User: What surface of the target does this binder cover? The target is a DUF4258 domain-containing protein from Cytophagales, and the binder is an 88-residue minibinder.

Target: MNCKKVTYRLHAVEQMFKRNITQPEVDAVINKGETITEYPNDKPYPSVLRLGFVHSRPIHIVVAQDETGECFIVTAYEPSVFIWEADFKTKKR

Starting binder: SYSNRYQEEEQQQEGEDADDEVSVEGENPDQLIEPDQMPAVGLAMIQRLENIEKSGKKLKKKKKKLLKRLKYYYNYLLEQKKKKELLQ

Predicted starting complex, target first:
Amino acid sequence: MNCKKVTYRLHAVEQMFKRNITQPEVDAVINKGETITEYPNDKPYPSVLRLGFVHSRPIHIVVAQDETGECFIVTAYEPSVFIWEADFKTKKR
Amino acid sequence: SYSNRYQEEEQQQEGEDADDEVSVEGENPDQLIEPDQMPAVGLAMIQRLENIEKSGKKLKKKKKKLLKRLKYYYNYLLEQKKKKELLQ
Repeated sequence: MNCKKVTYRLHAVEQMFKRNITQPEVDAVINKGETITEYPNDKPYPSVLRLGFVHSRPIHIVVAQDETGECFIVTAYEPSVFIWEADFKTKKR
Repeated sequence: SYSNRYQEEEQQQEGEDADDEVSVEGENPDQLIEPDQMPAVGLAMIQRLENIEKSGKKLKKKKKKLLKRLKYYYNYLLEQKKKKELLQ
């Protein structure tokens, strides 16, 4: 995913502080992570859920991208084993 | 709007109030924050929790732990800013 610029929703910044997720970790998931879900109908711009591992820590980033290539971090969290299967790509039933 | 789809996924533990006492979102969770504005958000969150203590109310154990983590993260960002300035 090629972001020309990265900005954050205030909500995402709050989640990063609450969950101790840093800007370099977000960058790593965006650049080296894997898209596991797409949300093409998200407004104002379509978004994707990305999975990455930073020092073996699983991180989910929801990132939107506009038509110019600017990216917006919608939210960030560490996926819970109570919600996600061990691959962190599939929700438990 | 993006606002509601991931609320469950954002919880770290059952019954966690992710919640109004520390939040600075107010009516504008979609406000865009540039990377250099992040320390100000962290400081605002710290101040909200500290203001609760200054009003004479005790923070619950979970919120005391959160306050410590917020201060640690905020100080980390200040140290990163210092390092950038010294390299210039």

Model: It covers the target's helix from L10 to R19, the adjoining strand at Y8, and a strand-and-loop patch around P44, V74 and Y77. All structures and outcomes here are model predictions, untested by experiment. Each design is compared with the baseline, the best one so far.

User: Binder V24 touches target E14, L66 grazes target K18, and L77 rests on target F17. Does V24→A/L66→S/L77→W help or hurt?

Model: It is predicted to hurt. W77 reaches target M16, F17, T22 and Q23, but A24 keeps only its backbone hydrogen bond and S66 has no lasting contact. The smaller side chains may cost more than tryptophan adds, though no mutation is isolated.

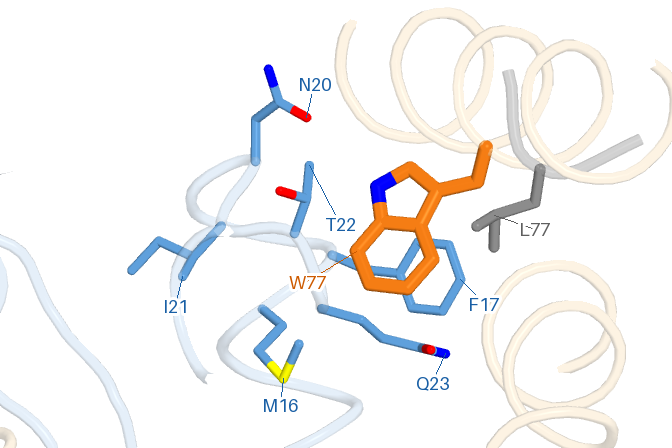
L77→W, with the old side chain gray, the new one orange, and target residues including M16, F17 and T22 blue. Only one of the repeated predictions is pictured each time, with dashes for its possible hydrogen bonds; the text counts only contacts that most of the models share.

User: R5, in binder helix 1, touches target Y39 and forms a salt bridge with D42. Were the binder to carry R5→T, how would it fare?

Model: Likely on par with the baseline. Threonine still meets target Y39 and hydrogen-bonds to D42, perhaps making up for the salt bridge. Ties, like losses, are not carried forward.

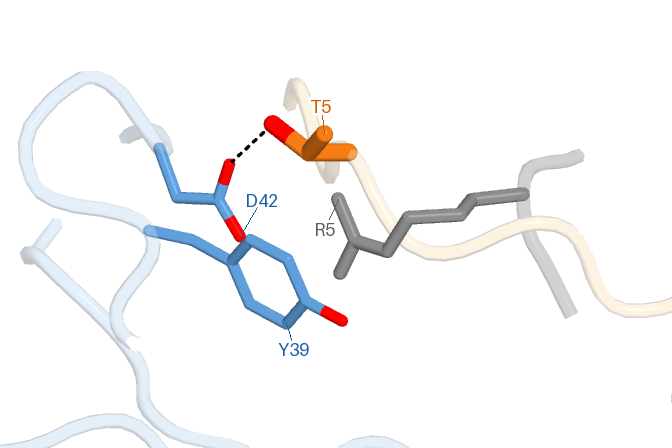
R5→T near target Y39 and D42, with the old binder laid onto the new pose.

User: Binder E9 meets target Y77 and K91, I33 lies against target Y8, L10 and V13, and G42 skims target F17. Does E9→N/I33→V/G42→M strengthen binding?

Model: No, predicted binding weakens greatly. N9 only hydrogen-bonds to target K91, V33 keeps its backbone bond to target Y8 but loses the packing there, and M42 presses on target F17. Lost packing or crowding could be responsible.

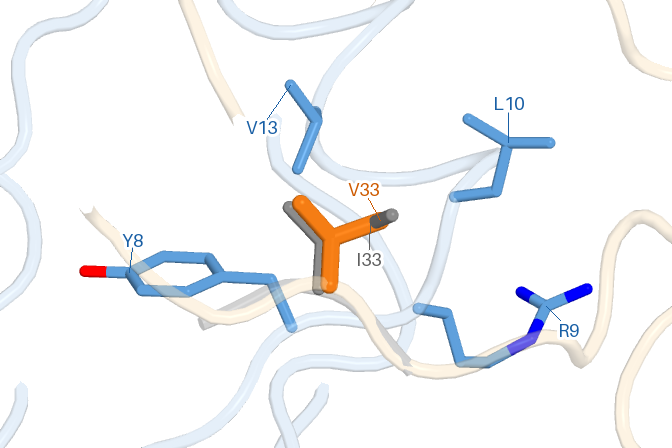
I33→V beside target Y8, R9, L10 and V13.

User: Binder S1 brushes target K43, E16 pairs with target R19, and P35 has a backbone hydrogen bond to target Q23. Does S1→Y/E16→W/P35→T help or hurt?

Model: It hurts, in the model. Y1 finds target P44, but W16 has no stable partner and T35 only grazes target Y8 and Q23. The lost polar links may outweigh the new ring contact.

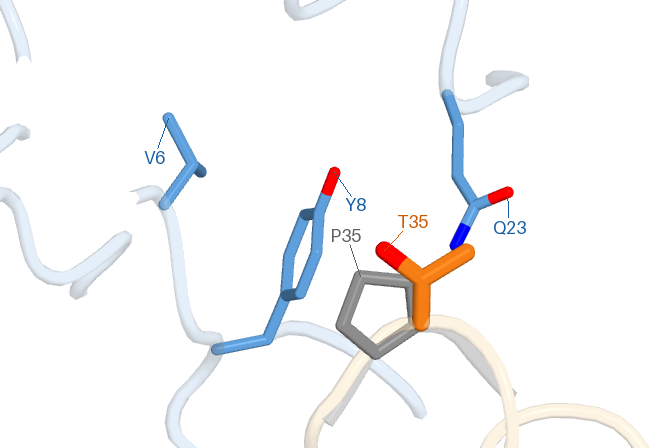
P35→T near target V6, Y8 and Q23.

User: M45, in binder helix 3, lies across target E14, F17 and K18. How would M45→R fare?

Model: Likely level with the baseline. Arginine gives up that packing for a salt bridge to target E14, while binder S23 and V24 let go of that glutamate. The gains and losses seem to cancel.

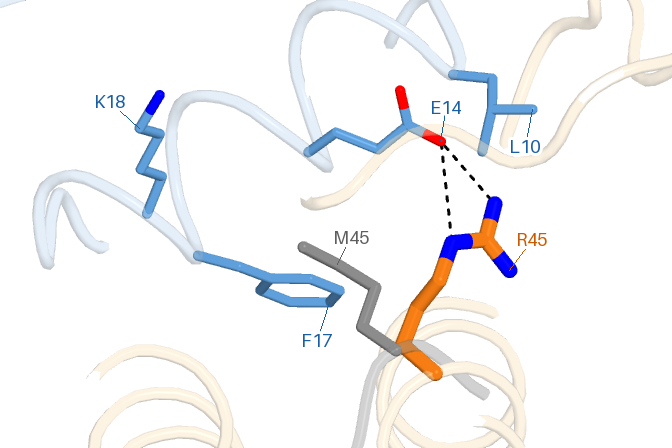
M45→R among target L10, E14, F17 and K18.

User: Binder R5 and E9 pair with target D42 and K91, and P29 bonds to the backbone of target L10 and H11. Does R5→V/E9→D/P29→A bring stronger binding?

Model: No, predicted binding matches the baseline. V5 loses steady contact, D9 keeps the salt bridge, and A29 keeps the backbone bonds, which apparently do not require proline.

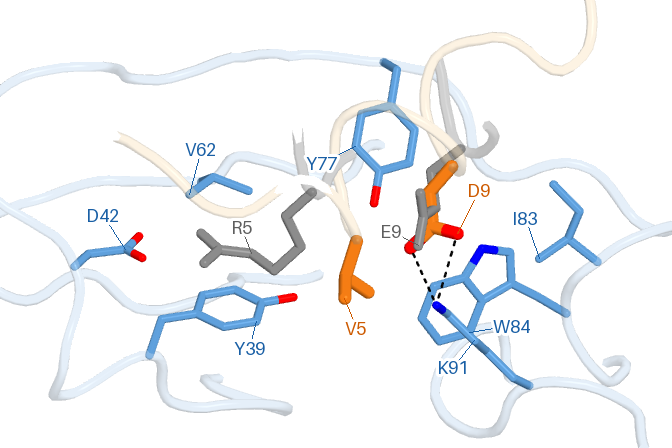
E9→D and R5→V with target Y39, D42, Y77 and K91.

User: G42, in binder helix 3, only just reaches target F17. Does G42→V help or hurt?

Model: It is expected to hurt. Valine contacts target F17, but nearby contacts with target M16, N20 and Q23 disappear. Bulk here may push the binder out of its seat, which would also fit the design containing M42.

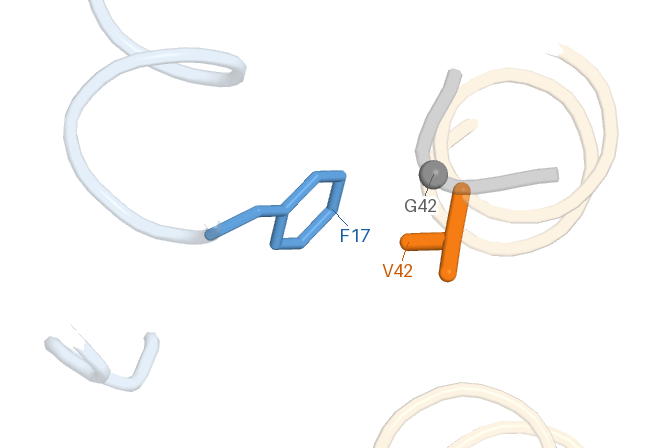
G42→V beside target F17.

User: Binder loop residue E34 forms a salt bridge with target K5. Were the binder to carry E34→T, how would it do?

Model: Likely about the same. Threonine merely brushes target T7, suggesting the bridge adds little, as is common when water competes for the charges.

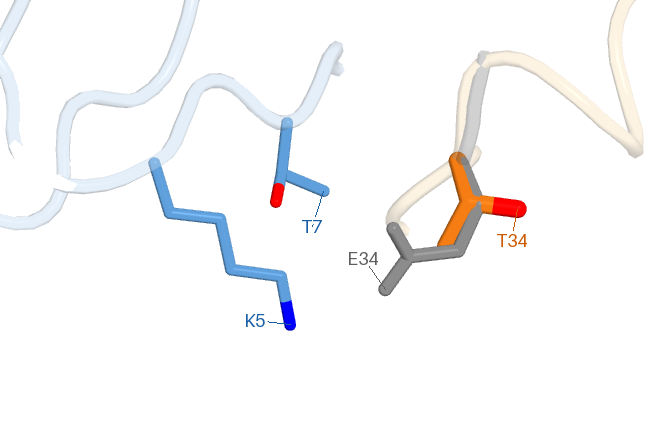
E34→T near target K5 and T7.

User: E9, in binder helix 1, leans on target Y77 and pairs with K91. Does E9→A strengthen binding?

Model: Yes, stronger binding is predicted, and this becomes the baseline. Alanine sits against target T75 and Y77, while binder R5 gains target V62 and V74, and S1 bonds to the backbone of target K43. A methyl group may let the helix settle closer than glutamate, aspartate or asparagine does.

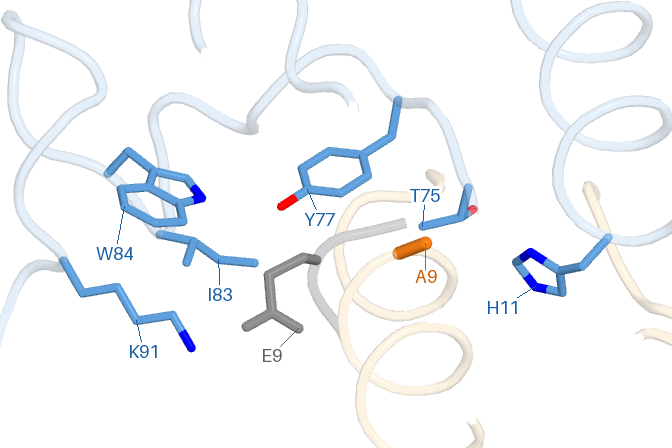
E9→A with target T75, Y77 and K91.

User: V24, in binder helix 2, hydrogen-bonds through its backbone to target E14. Does V24→S help or hurt?

Model: Neither, by prediction. Serine also hydrogen-bonds to target E14, so one polar link probably replaces another.

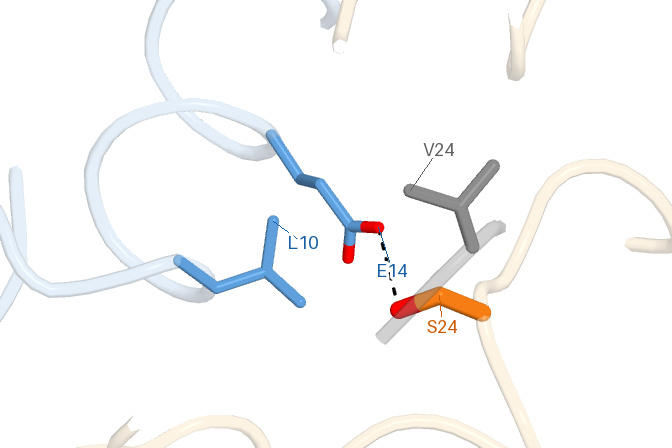
V24→S near target L10 and E14.

User: Binder Y2 nestles among target D42, K43, P44, A64 and V74 and bonds to the Y45 backbone. Binder Q12 meets target Y77, S80 and W84, and P35 grazes target V6, Y8 and Q23. How would Y2→H/Q12→H/P35→K fare?

Model: Likely worse than the baseline. K35 engages target Q23, but both histidines hardly reach the target. Vacating the tyrosine's pocket and losing the glutamine's hydrogen bonds are both plausible causes.

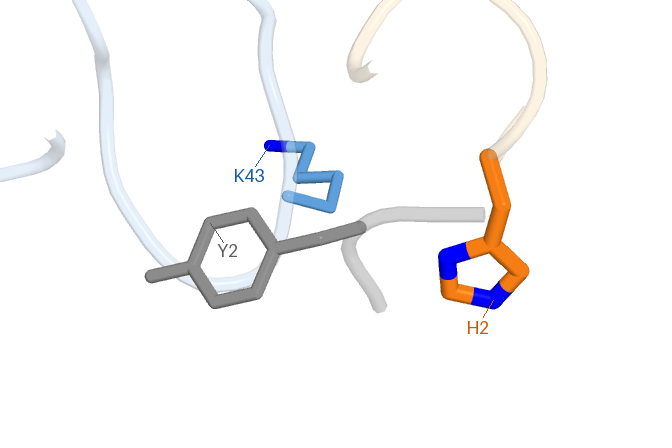
Y2→H near target K43, with the old binder laid onto the new pose.

User: Binder E25 touches target L10, H11 and E14, M38 covers target V13, M16 and Q23, and V41 meets target L10 and V13. Does E25→L/M38→E/V41→M bring stronger binding?

Model: No, the prediction is far worse, and the binder's placement is too uncertain to read contacts from. A charge at position 38, facing a largely nonpolar patch, is one suspect.

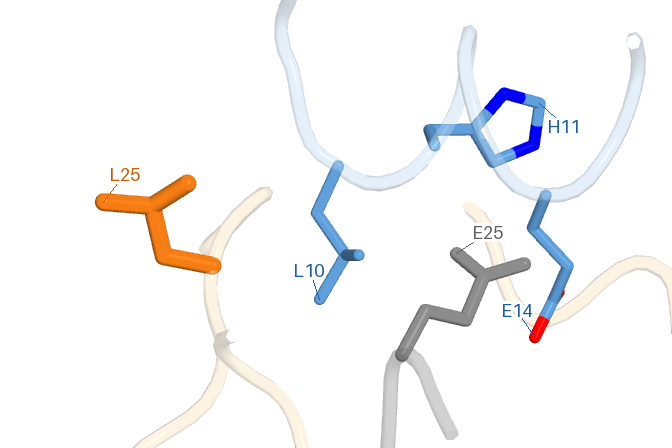
E25→L near target L10, H11 and E14, with the variant laid onto the earlier design's pose.

User: Binder Y2 fills its pocket by target P44, D30 has a backbone bond to target R9, and L70 touches target F17. Does Y2→F/D30→R/L70→M help or hurt?

Model: It is predicted to hurt. F2 touches only target R9 and P44, R30 scarcely meets R9, and M70 retains target F17. Phenylalanine lacks the hydroxyl that probably anchors the ring, and arginine may be repelled by target R9.

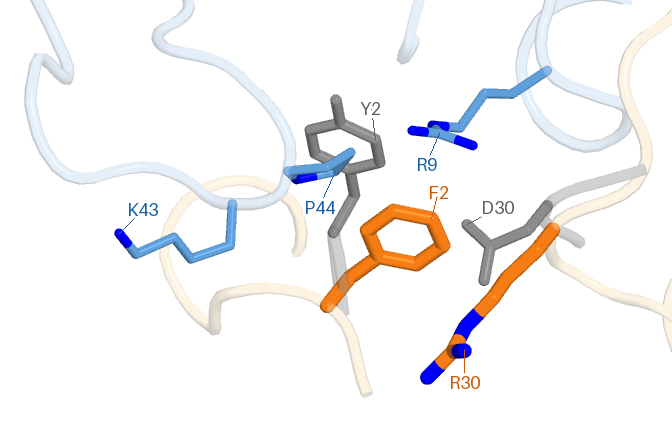
Y2→F and D30→R near target R9, K43 and P44, with the old binder laid onto the new pose.

User: Binder Q12 rests on target Y77 and hydrogen-bonds to W84 and the S80 backbone. Were the binder to carry Q12→E, how would it fare?

Model: Likely on par. The similarly shaped glutamate keeps those contacts and adds target I83, perhaps offset by binder E8 losing its salt bridge to target K91.

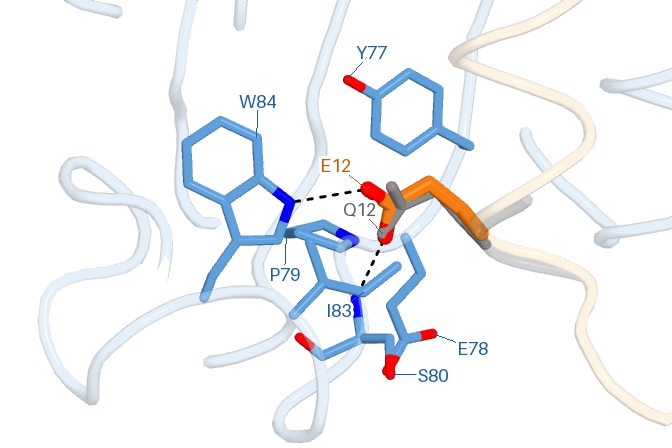
Q12→E with target Y77, S80, I83 and W84.

User: Binder Y2 sits against target P44, A64 and V74, bonded to the Y45 backbone. Does Y2→W strengthen binding?

Model: No, modelled binding weakens sharply. Tryptophan keeps those contacts and even reaches target R9 and F72, so its own contacts do not explain the drop. Binder S1, E8 and A9 each lose an interaction, hinting that the larger ring displaces this end of the chain.

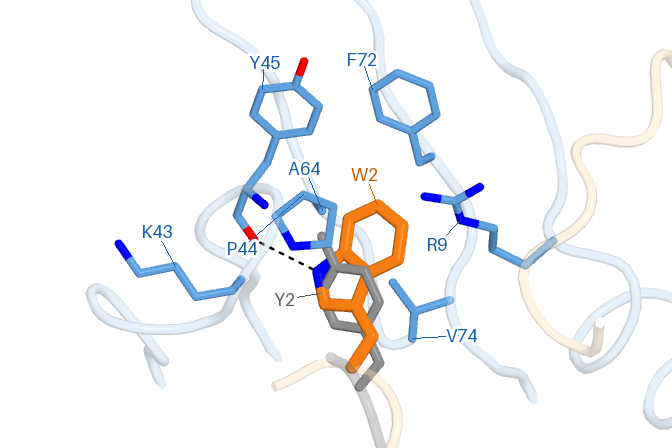
Y2→W among target R9, P44, Y45, A64, F72 and V74.

User: Binder D20 has no lasting target contact. In helix 4, L70 touches target F17, and Y73 lies along target F17, N20, I21 and T22, bonding to the I21 backbone. Does D20→V/L70→I/Y73→H help or hurt?

Model: It helps, in the model, and all three join E9→A in the baseline. V20 stays free of the target, I70 keeps target F17, and H73 meets target M16, F17 and T22 while hydrogen-bonding to N20. Binder E25 and L66 also engage target K18. The smaller polar ring may suit this loop, but its share cannot be separated.

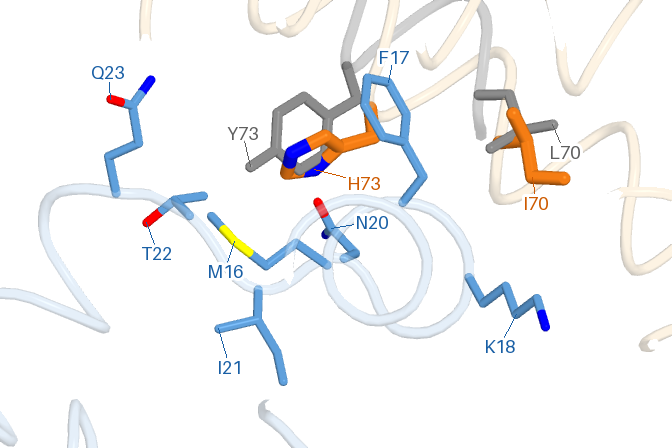
Y73→H and L70→I with target M16, F17, N20 and T22.

User: Binder R5 now lies along target Y39, V62 and V74 and pairs with D42. How would R5→W fare?

Model: Likely worse. Tryptophan shifts to target R9, A64 and V74, and binder Y2 loses its bond to target Y45. Since threonine and valine are tolerated in earlier designs, intrusion on the tyrosine's pocket seems a likelier cause than lost charge.

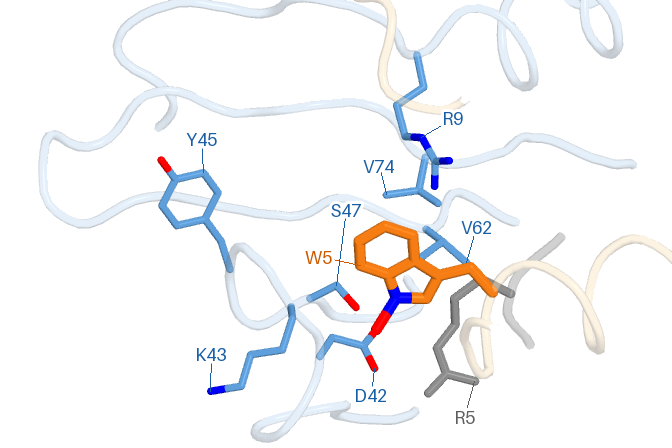
R5→W near target R9, D42, Y45, V62 and V74.

User: V41, in binder helix 3, contacts target L10, V13 and F17. Does V41→L bring stronger binding?

Model: No, computed binding matches the baseline. Leucine holds only target L10, so this position seems to tolerate some change in nonpolar shape.

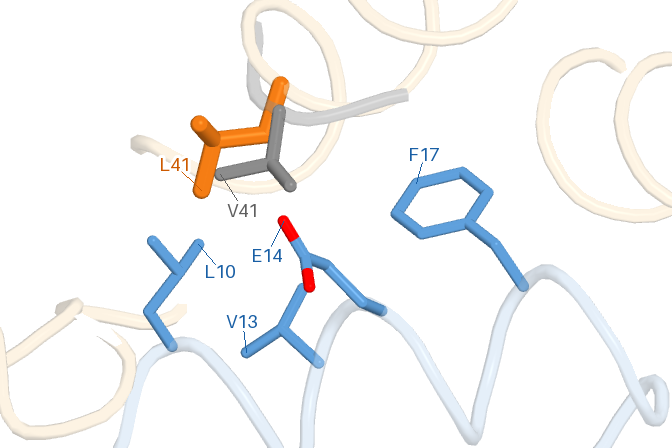
V41→L beside target L10, V13, E14 and F17.

User: Which design is best overall?

Model: The predictions favor E9→A/D20→V/L70→I/Y73→H, which ranks above the start and has a confidently modelled interface.

Final binder: SYSNRYQEAEQQQEGEDADVEVSVEGENPDQLIEPDQMPAVGLAMIQRLENIEKSGKKLKKKKKKLLKRIKYHYNYLLEQKKKKELLQ

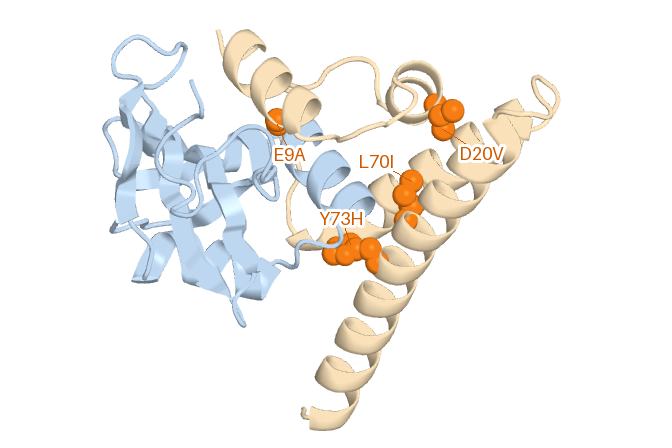
The final complex, with the target pale blue, the binder pale orange and side chains that differ from the start as orange spheres.

User: What does this target want from a binder?

Model: At the strand-and-loop patch, the predictions favor tyrosine at binder position 2, bonded to the target's Y45 backbone, and a small alanine at 9 against target T75 and Y77. Binder residues 29 to 33 hold target Y8 to H11 through backbone bonds. Along the target helix, the favored design places nonpolar M38, V41, I70 and L77 around target V13 and F17, keeps glycine at 42, and sets H73 beside target N20, although V20, I70 and H73 are supported only as a group.

Salt bridges from binder positions 5, 9 and 34 look dispensable. The predictions disfavor tryptophan at 2 or 5, bulk at 42 and, less certainly, charge at 38. Extra contact from a larger side chain seems a poor trade when it unseats its neighbors.